Biochemist: The target is a DUF3291 domain-containing protein from an unclassified Erythrobacter, possibly just one domain of it. Its sequence is: MVYTVLTALKLRSPGHAPRFWWHTLRSLSQARKVPGNLSVAVNRLGDHYCTITTWENAGAMRAFAYRGAHKRAIRAFPRIATGYIHSYEGEPVSWDALMEIVTAKGRAYD

The binder is a nanobody, numbered sequentially along its chain, and starts as: QVQLQESGGGLVQPGGSLRLSCAASGTPSIILHMGWYRQAPGKERELVASIYDNGYTEYAESVEGRFTISRDNVKNTLYLQMNSLKPEDTAMYYCRDMVYDSWGQGTQVTVSS

The two are predicted to dock like this:
């Protein structure tokens, strides 16, 4: 069974875009290279930048999450964005369902 | 996956202008963060300009004031307006979708008298 992570982040102001994308691009590149990553998808839903990532298991996701560029992004993002993160065992949801699910079940980013 | 196709390159005299285009297709084809790179003979590929979905732009110091990056979200097309061209701008120019890490095939720009 796959392990899925949903994120939805809104910039605190438009001027944060360069710093947000500097961290995000490096985090996406890291995720694509980690053994056990199955997919990385990105979209914009309204004013939120959203990702859906899938992993062979939670261990593969954790090997990505707390290292390297993504660790730096976790430290930086609270100052530049707000939003939600939700992780679970199961198949990814559609983009249409993402915002409802992350706001209902997800952990807030500040 | 995103597919990218550049056009608009050519031969131009110093001081001249060219407009490059990059047509993006595929699903999802969303311009979130895209850029133009160039590679001169014997050199590494370098970032020339990039644009974010909210309209912010960034330029290499060597082209700032002369080049303008822009986009058309209806056509999913990225543009590079190149003015006051110099011989050192001679290079193969590549369009890149930085989110999906996709590259076009390139279009040659040659600036010589």
């Amino acid at each position: 069974m796959v392990y899925t992570v949903l994120t939805a982040l809104k910039l605190r102001s438009p001027g944060h875009a360069p710093r947000f994308w500097w961290h995000t691009l490096r985090s996406l590149s890291q995720a694509r290279k980690v053994p056990g990553n199955l997919s990385v998808a990105v979209n914009r839903l309204g004013d939120h930048y959203c990702t859906i990532t899938t992993w062979e298991n939670a261990g593969a996701m954790r090997a990505f999450a707390y290292r390297g560029a993504h660790k730096r992004a976790i430290r930086a993002f609270p100052r530049i964005a707000t939003g939600y993160i939700h992780s679970y065992e199961g198949e990814p949801v559609s983009w249409d369902a993402l915002m409802e699910i992350v706001t209902a079940k997800g952990r807030a980013y500040d | 996956q995103v597919q990218l196709q550049e056009s608009g390159g050519g031969l131009v005299q110093p001081g001249g202008s060219l407009r490059l285009s990059c047509a993006a297709s595929g699903t999802p084809s969303i311009i979130l963060h895209m850029g133009w790179y160039r590679q001169a003979p014997g050199k590494e590929r370098e970032l020339v300009a990039s644009i974010y979905d909210n309209g912010y732009t960034e330029y290499a110091e060597s082209v700032e004031g002369r080049f303008t990056i822009s986009r058309d979200n209806v056509k999913n097309t990225l543009y590079l307006q190149m003015n006051s061209l110099k011989p050192e701008d001679t290079a193969m120019y590549y369009c890149r979708d930085m989110v999906y890490d996709s590259w076009g095939q390139g279009t040659q720009v040659t600036v010589s008298s």

Where is the site?

Structural biologist: It spans the target's helical residues from Pro14 to Arg32, including Trp21, Trp22 and Leu25, and strand residues such as Val42, Arg44 and Tyr49. The structures and binding effects I describe may be plausible, but all are predictions rather than measurements.

Biochemist: The first trial changes the binder's His33 to Phe in CDR1 and Tyr52 to Leu in CDR2. What happens?

Structural biologist: The pair is expected to help, and becomes the best design so far. Phe33 keeps histidine's contact with target Trp21 and adds Leu25, while Leu52 covers target Ala17, Pro18 and Trp21 as tyrosine does. Less polar side chains plausibly suit this greasy surface, though the credit is shared.

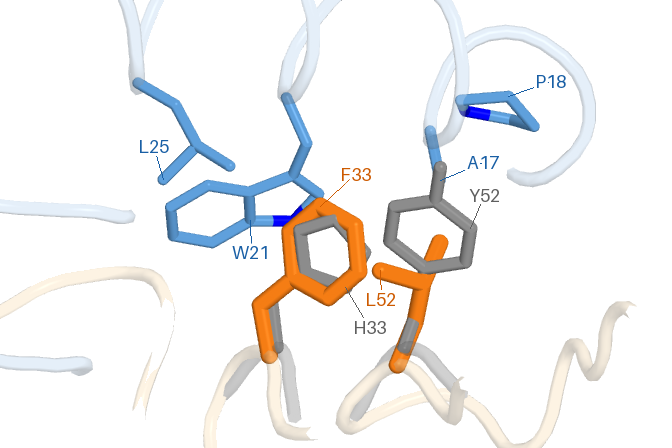
His33 to Phe and Tyr52 to Leu near target Ala17, Pro18, Trp21 and Leu25, with old side chains gray, new ones orange and target residues blue. Here and below, any dashes link polar atoms that lie close in one sampled model; a bond that most other predictions lack is treated as absent in the text.

Biochemist: Building on that, what about Leu32 to Ala and Phe33 to Trp, both in CDR1?

Structural biologist: They are expected to hurt badly. Leu32 normally lies against target Trp21, Asn43 and Tyr49, but this variant cannot be placed reliably. Alanine may leave a gap, or tryptophan may crowd the helix.

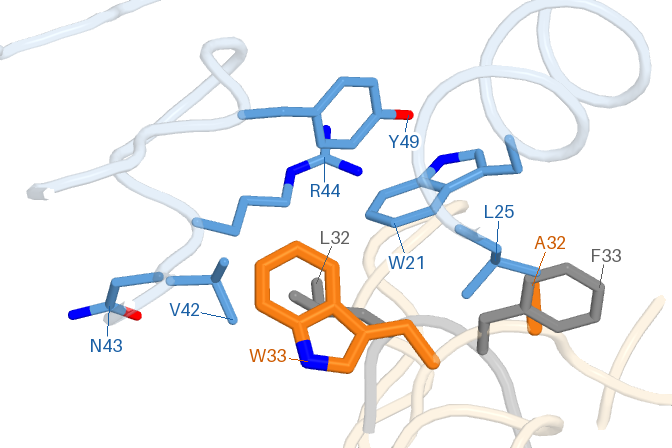
Leu32 to Ala and Phe33 to Trp beside target Trp21, Leu25, Asn43 and Tyr49.

Biochemist: And Tyr56 to Trp in CDR2, with Val99 to Phe in CDR3?

Structural biologist: Those should also hurt a great deal. Tyr56 rests on target Pro14, Gly15 and Pro18; Val99 touches target Trp21 and Val42, and its backbone hydrogen-bonds to Arg32. With both enlarged, no dependable binding mode emerges, perhaps for lack of room.

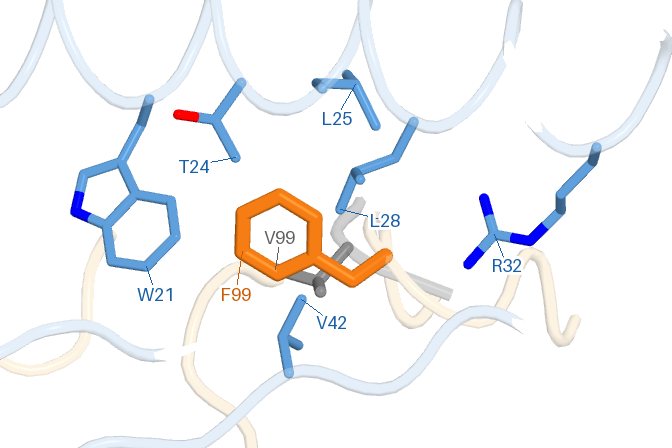
Val99 to Phe among target Trp21, Leu28, Arg32 and Val42.

Biochemist: What comes of Ile31 to Leu in CDR1 and Tyr100 to Phe in CDR3?

Structural biologist: These edits are expected to help, and both carry forward. Position 31 has no lasting target contact either way. Phe100 gives up tyrosine's hydrogen bond to the backbone of target Val42 and only grazes Val42 and Arg32. Meanwhile, the binder's Phe33 and Met98 gain contact with target Trp22. The benefit may come from a subtle reseating, which the edited residues' own contacts don't explain.

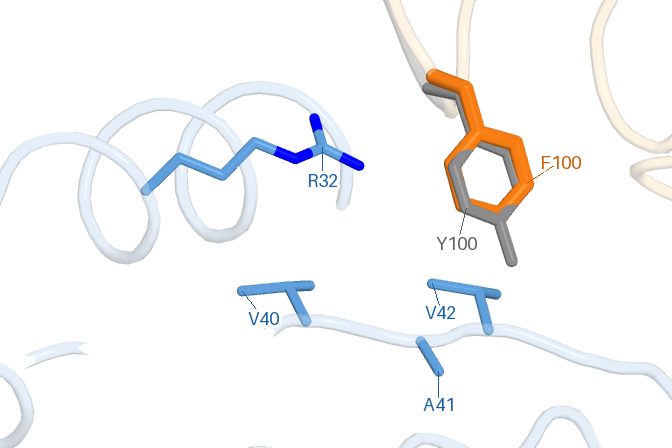
Tyr100 to Phe near target Arg32, Ala41 and Val42.

Biochemist: How do Asp53 to Gly and Glu58 to Tyr, both in CDR2, fare?

Structural biologist: Expect them to hurt severely. Asp53 forms a salt bridge with target Arg44 and both touches and hydrogen-bonds to Tyr49, while Glu58 hydrogen-bonds to target Trp22. Without these carboxylates the placement becomes uncertain, suggesting that one or both help orient the binder.

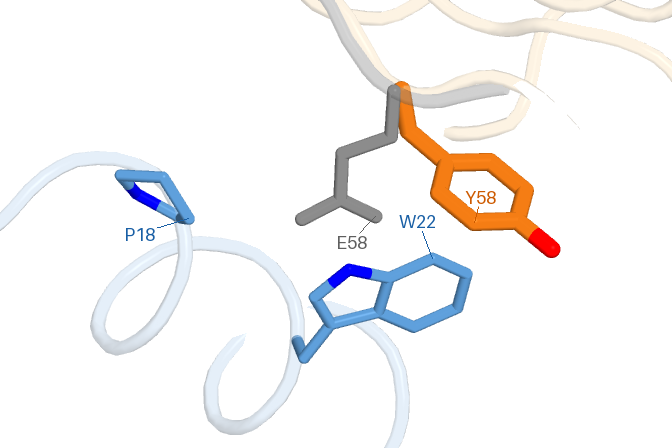
Glu58 to Tyr, overlaid on the earlier design's pose, near target Pro18 and Trp22.

Biochemist: Take Ile30 to Met and Phe33 to Leu, in CDR1.

Structural biologist: That combination is predicted to hurt considerably. Met30 leans on target Arg44, which isoleucine only brushes, but Leu33 keeps Trp21 and Leu25 without reaching Trp22. The binder's Met98 also loses target Trp22, Leu52 loses Pro18, and Asn54 loses its hydrogen bond to the Pro14 backbone. Extra contact at Arg44 apparently cannot offset a looser hold on the helix.

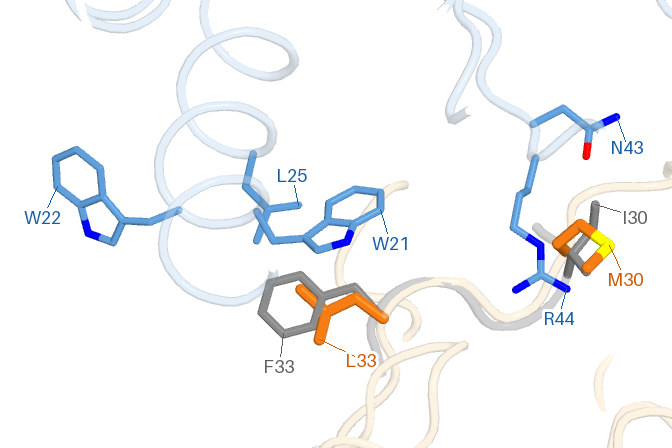
Ile30 to Met and Phe33 to Leu beside target Trp21, Trp22, Leu25 and Arg44.

Biochemist: What about Phe33 to Asp with Val99 to Leu?

Structural biologist: They are expected to hurt greatly, and the model finds no convincing arrangement. Aspartate puts a charge where the ring meets target Trp21, Trp22 and Leu25, which is probably costly. Leucine may also fit valine's place by target Val42 poorly.

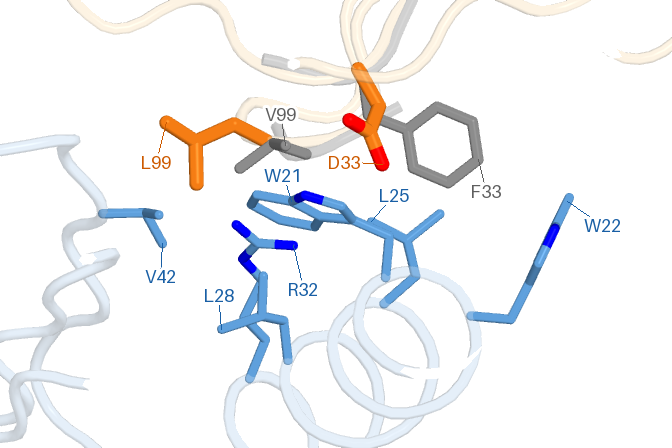
Phe33 to Asp and Val99 to Leu, overlaid on the earlier pose, near target Trp21, Trp22, Leu25 and Val42.

Biochemist: Suppose the edits are Leu52 to Phe and Glu58 to Tyr.

Structural biologist: Together they are expected to hurt a lot. Phe52 retains leucine's contacts with target Ala17, Pro18 and Trp21, but Tyr58 forfeits the hydrogen bond to Trp22 and finds no stable partner. The binder's Phe33 and Met98 lose target Trp22 too, and Tyr56 loses Pro14. That makes position 58 the likelier cause.

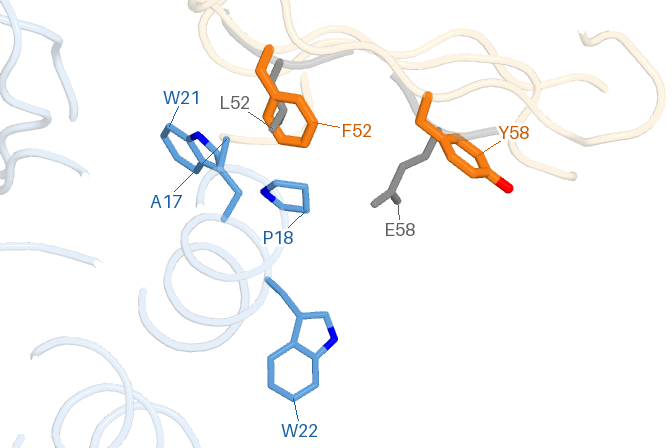
Leu52 to Phe and Glu58 to Tyr near target Ala17, Pro18, Trp21 and Trp22.

Biochemist: And Leu32 to Trp alongside Leu52 to Ile?

Structural biologist: The prediction is that they hurt heavily, with no trustworthy complex. Both leucines touch target Trp21, and Leu32 also meets Tyr49. Tryptophan could be too bulky there, while isoleucine, branching closer to the backbone, could fit the helix less well.

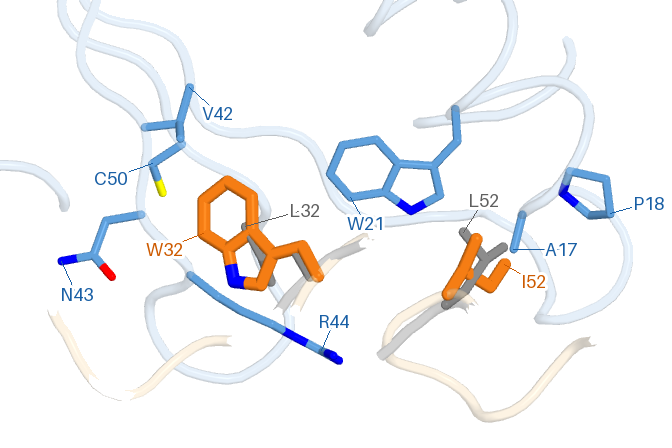
Leu32 to Trp and Leu52 to Ile around target Ala17, Pro18, Trp21 and Asn43.

Biochemist: What if Leu52 to Ile comes with Tyr56 to Arg?

Structural biologist: This too is expected to hurt sharply. Ile52 keeps target Trp21 but drops Ala17 and Pro18, and Arg56 keeps Pro18 but drops Pro14 and Gly15. The binder's Asn54 loses its hydrogen bond, while Phe33 and Met98 come away from target Trp22. Isoleucine seems unable to span the patch that leucine covers, though arginine may contribute.

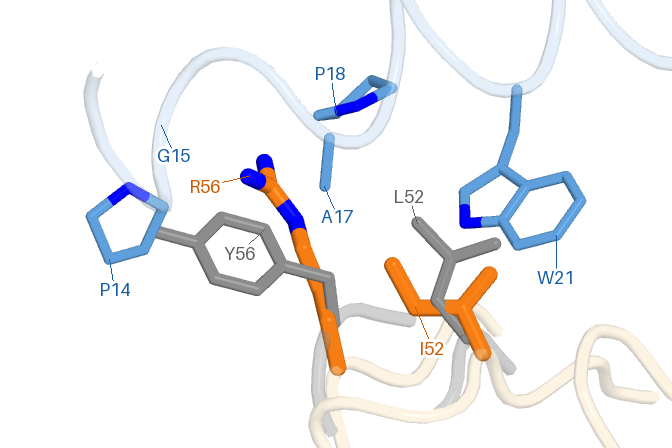
Leu52 to Ile and Tyr56 to Arg beside target Pro14, Gly15, Ala17, Pro18 and Trp21.

Biochemist: How about Phe33 to Leu with Asp53 to Ser?

Structural biologist: They should hurt substantially. The binder's position is unresolved, so I can only reason from the old contacts: serine cannot form the salt bridge to target Arg44, and leucine offers Trp21 and Trp22 less surface than a ring does.

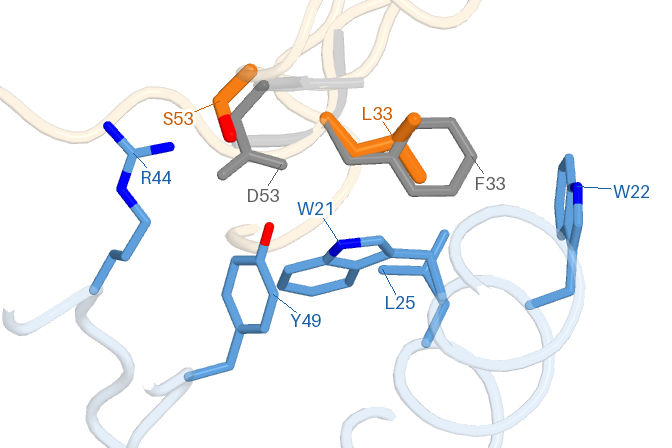
Phe33 to Leu and Asp53 to Ser, overlaid on the earlier pose, near target Trp21, Trp22, Arg44 and Tyr49.

Biochemist: Then consider Leu32 to Gly, with Phe100 back to Tyr.

Structural biologist: That is expected to hurt badly, leaving no credible docking. Earlier designs accommodate Tyr100, so suspicion falls on glycine, which removes the side chain touching target Trp21 and Tyr49 and may loosen CDR1.

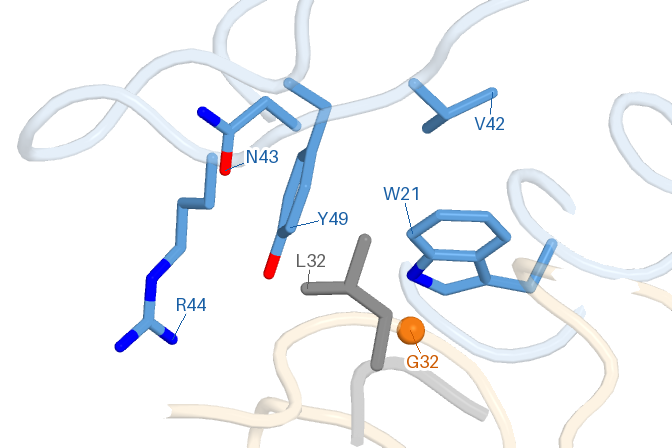
Leu32 to Gly, overlaid on the earlier pose, near target Trp21, Asn43 and Tyr49.

Biochemist: What do Leu52 back to Tyr and Glu58 to Lys do?

Structural biologist: In the predictions they hurt severely, and the binder has no settled position. Tyr52 fits in the starting design, so lysine is more suspect: it reverses the charge and cannot accept a hydrogen bond from target Trp22.

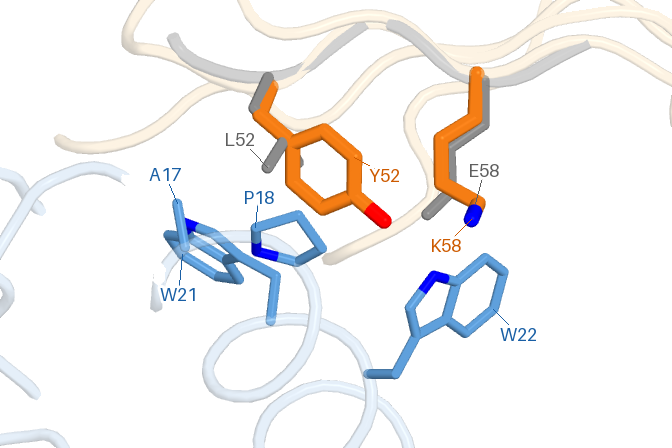
Leu52 to Tyr and Glu58 to Lys, overlaid on the earlier pose, near target Ala17, Pro18, Trp21 and Trp22.

Biochemist: And Phe33 to Trp with Asn54 to Leu in CDR2?

Structural biologist: They are expected to hurt markedly. As with the earlier Trp33 variant, no reliable complex appears, hinting that the larger ring crowds target Trp21, Trp22 and Leu25. But leucine's side chain also cannot replace Asn54's hydrogen bond to the backbone of target Pro14.

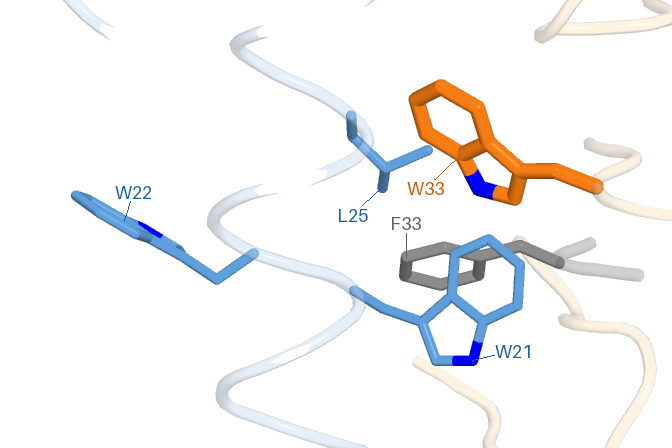
Phe33 to Trp beside target Trp21, Trp22 and Leu25.

Biochemist: What about Leu52 to Phe with Tyr56 to Ile?

Structural biologist: This pair is expected to help, and is now the best design so far. Phe52 covers target Ala17, Pro18 and Trp21, as leucine does. Ile56 gives up target Pro14 and Gly15 but keeps Pro18, which the binder's Glu58 now touches too. The fit around that proline may be snugger. Phe52's success here also strengthens the case against Tyr58 in their earlier pairing.

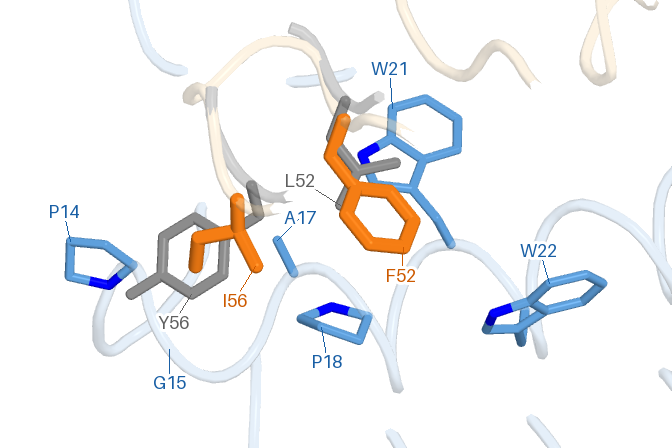
Leu52 to Phe and Tyr56 to Ile near target Pro14, Gly15, Ala17, Pro18 and Trp21.

Biochemist: From there, how do Phe33 to Leu and Phe52 to Val compare?

Structural biologist: Expect them to hurt a great deal. Leu33 again misses target Trp22, and Val52, like isoleucine, reaches only Trp21. The binder's Glu58, Met98 and framework Leu47 also lose their interactions with target Trp22. New contacts with target Asn43 and Arg44 apparently don't compensate.

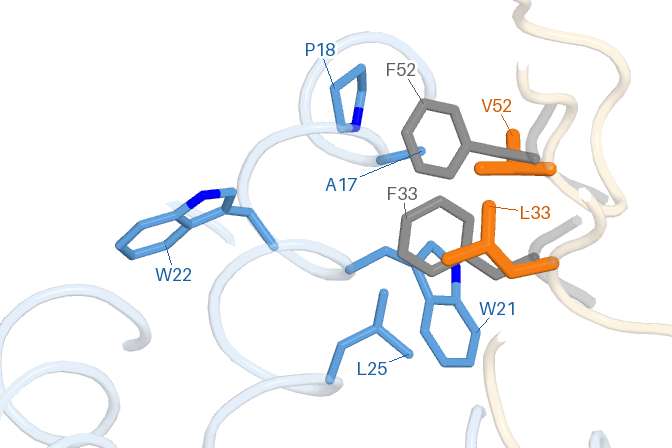
Phe33 to Leu and Phe52 to Val beside target Ala17, Pro18, Trp21, Trp22 and Leu25.

Biochemist: What happens with Asp53 to Glu and Val99 to Trp?

Structural biologist: They are expected to hurt greatly. Glu53 hydrogen-bonds to target Trp21 and Tyr49 but loses the Arg44 salt bridge. Trp99 spreads onto target Thr24, Leu28, Asn43 and Tyr49, yet loses the backbone hydrogen bond to Arg32. The binder's Phe52 gains target Trp22, while Met98 loses it and Glu58 leaves Pro18. Broader contact seems a poor trade for those polar anchors.

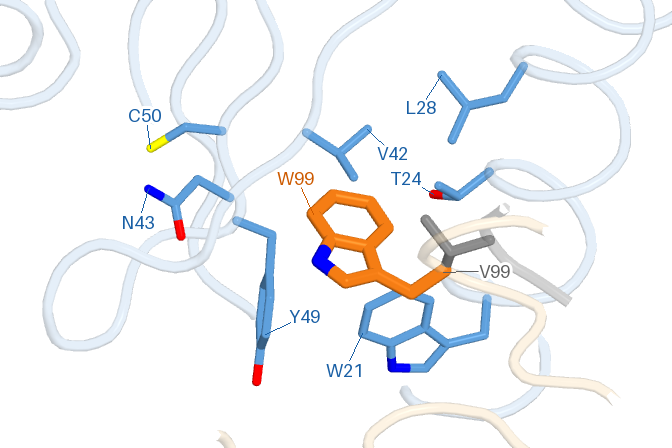
Val99 to Trp among target Trp21, Thr24, Leu28, Val42, Asn43 and Tyr49.

Biochemist: And Phe52 to Met with Glu58 to Ser?

Structural biologist: These should hurt, though less drastically. Met52 preserves the ring's contacts, but Ser58 appears too short to reach target Pro18 or Trp22. The binder's Phe33 and Leu47 lose target Trp22, and Leu32 loses Tyr49. Removing the glutamate is again the more probable cause.

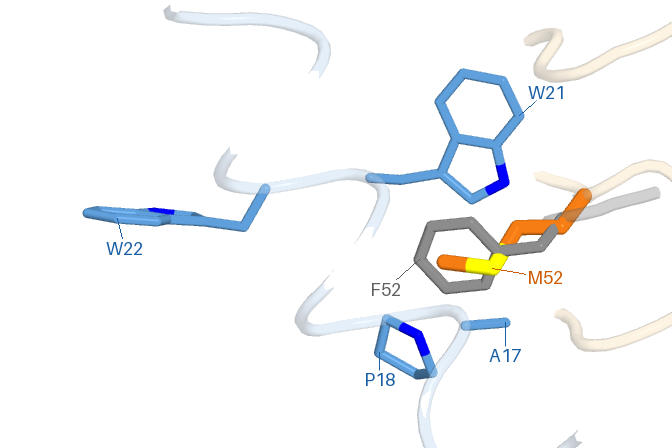
Phe52 to Met near target Ala17, Pro18, Trp21 and Trp22.

Biochemist: Which design comes out best overall?

Structural biologist: The one carrying Leu31, Phe33, Phe52, Ile56 and Phe100. It is predicted to bind far better than the start, with a confidently modelled interface. Its sequence is: QVQLQESGGGLVQPGGSLRLSCAASGTPSILLFMGWYRQAPGKERELVASIFDNGITEYAESVEGRFTISRDNVKNTLYLQMNSLKPEDTAMYYCRDMVFDSWGQGTQVTVSS

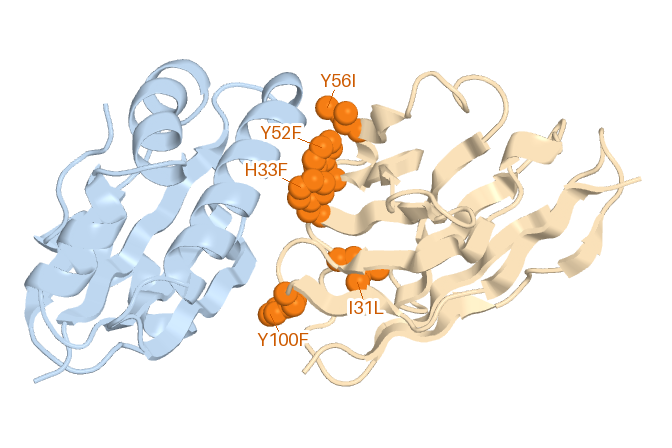
The whole final complex, with the target pale blue, the binder pale orange and side chains that differ from the start as orange spheres.

Biochemist: So what does this target want from a binder?

Structural biologist: The predictions favor well-fitted nonpolar side chains around its Trp21 and Trp22. On the binder, that means Leu32, Phe33, Met98 and a compact Val99, plus phenylalanine or leucine at 52 to span target Ala17, Pro18 and Trp21. Ile56 suits target Pro18 in company with Phe52.

They also favor keeping the binder's polar anchors: Asp53 for target Arg44 and Tyr49, Glu58 for Trp22, Asn54 for the Pro14 backbone, and Val99's backbone for Arg32.

Since the edits come in pairs, individual blame is an inference. Still, the predictions argue against shrinking or enlarging the binder's residue 32, replacing Phe33, putting valine or isoleucine at 52, enlarging 99, and exchanging Asp53 or Glu58. They particularly disfavor gaining contact elsewhere at the expense of the hold on target Trp22.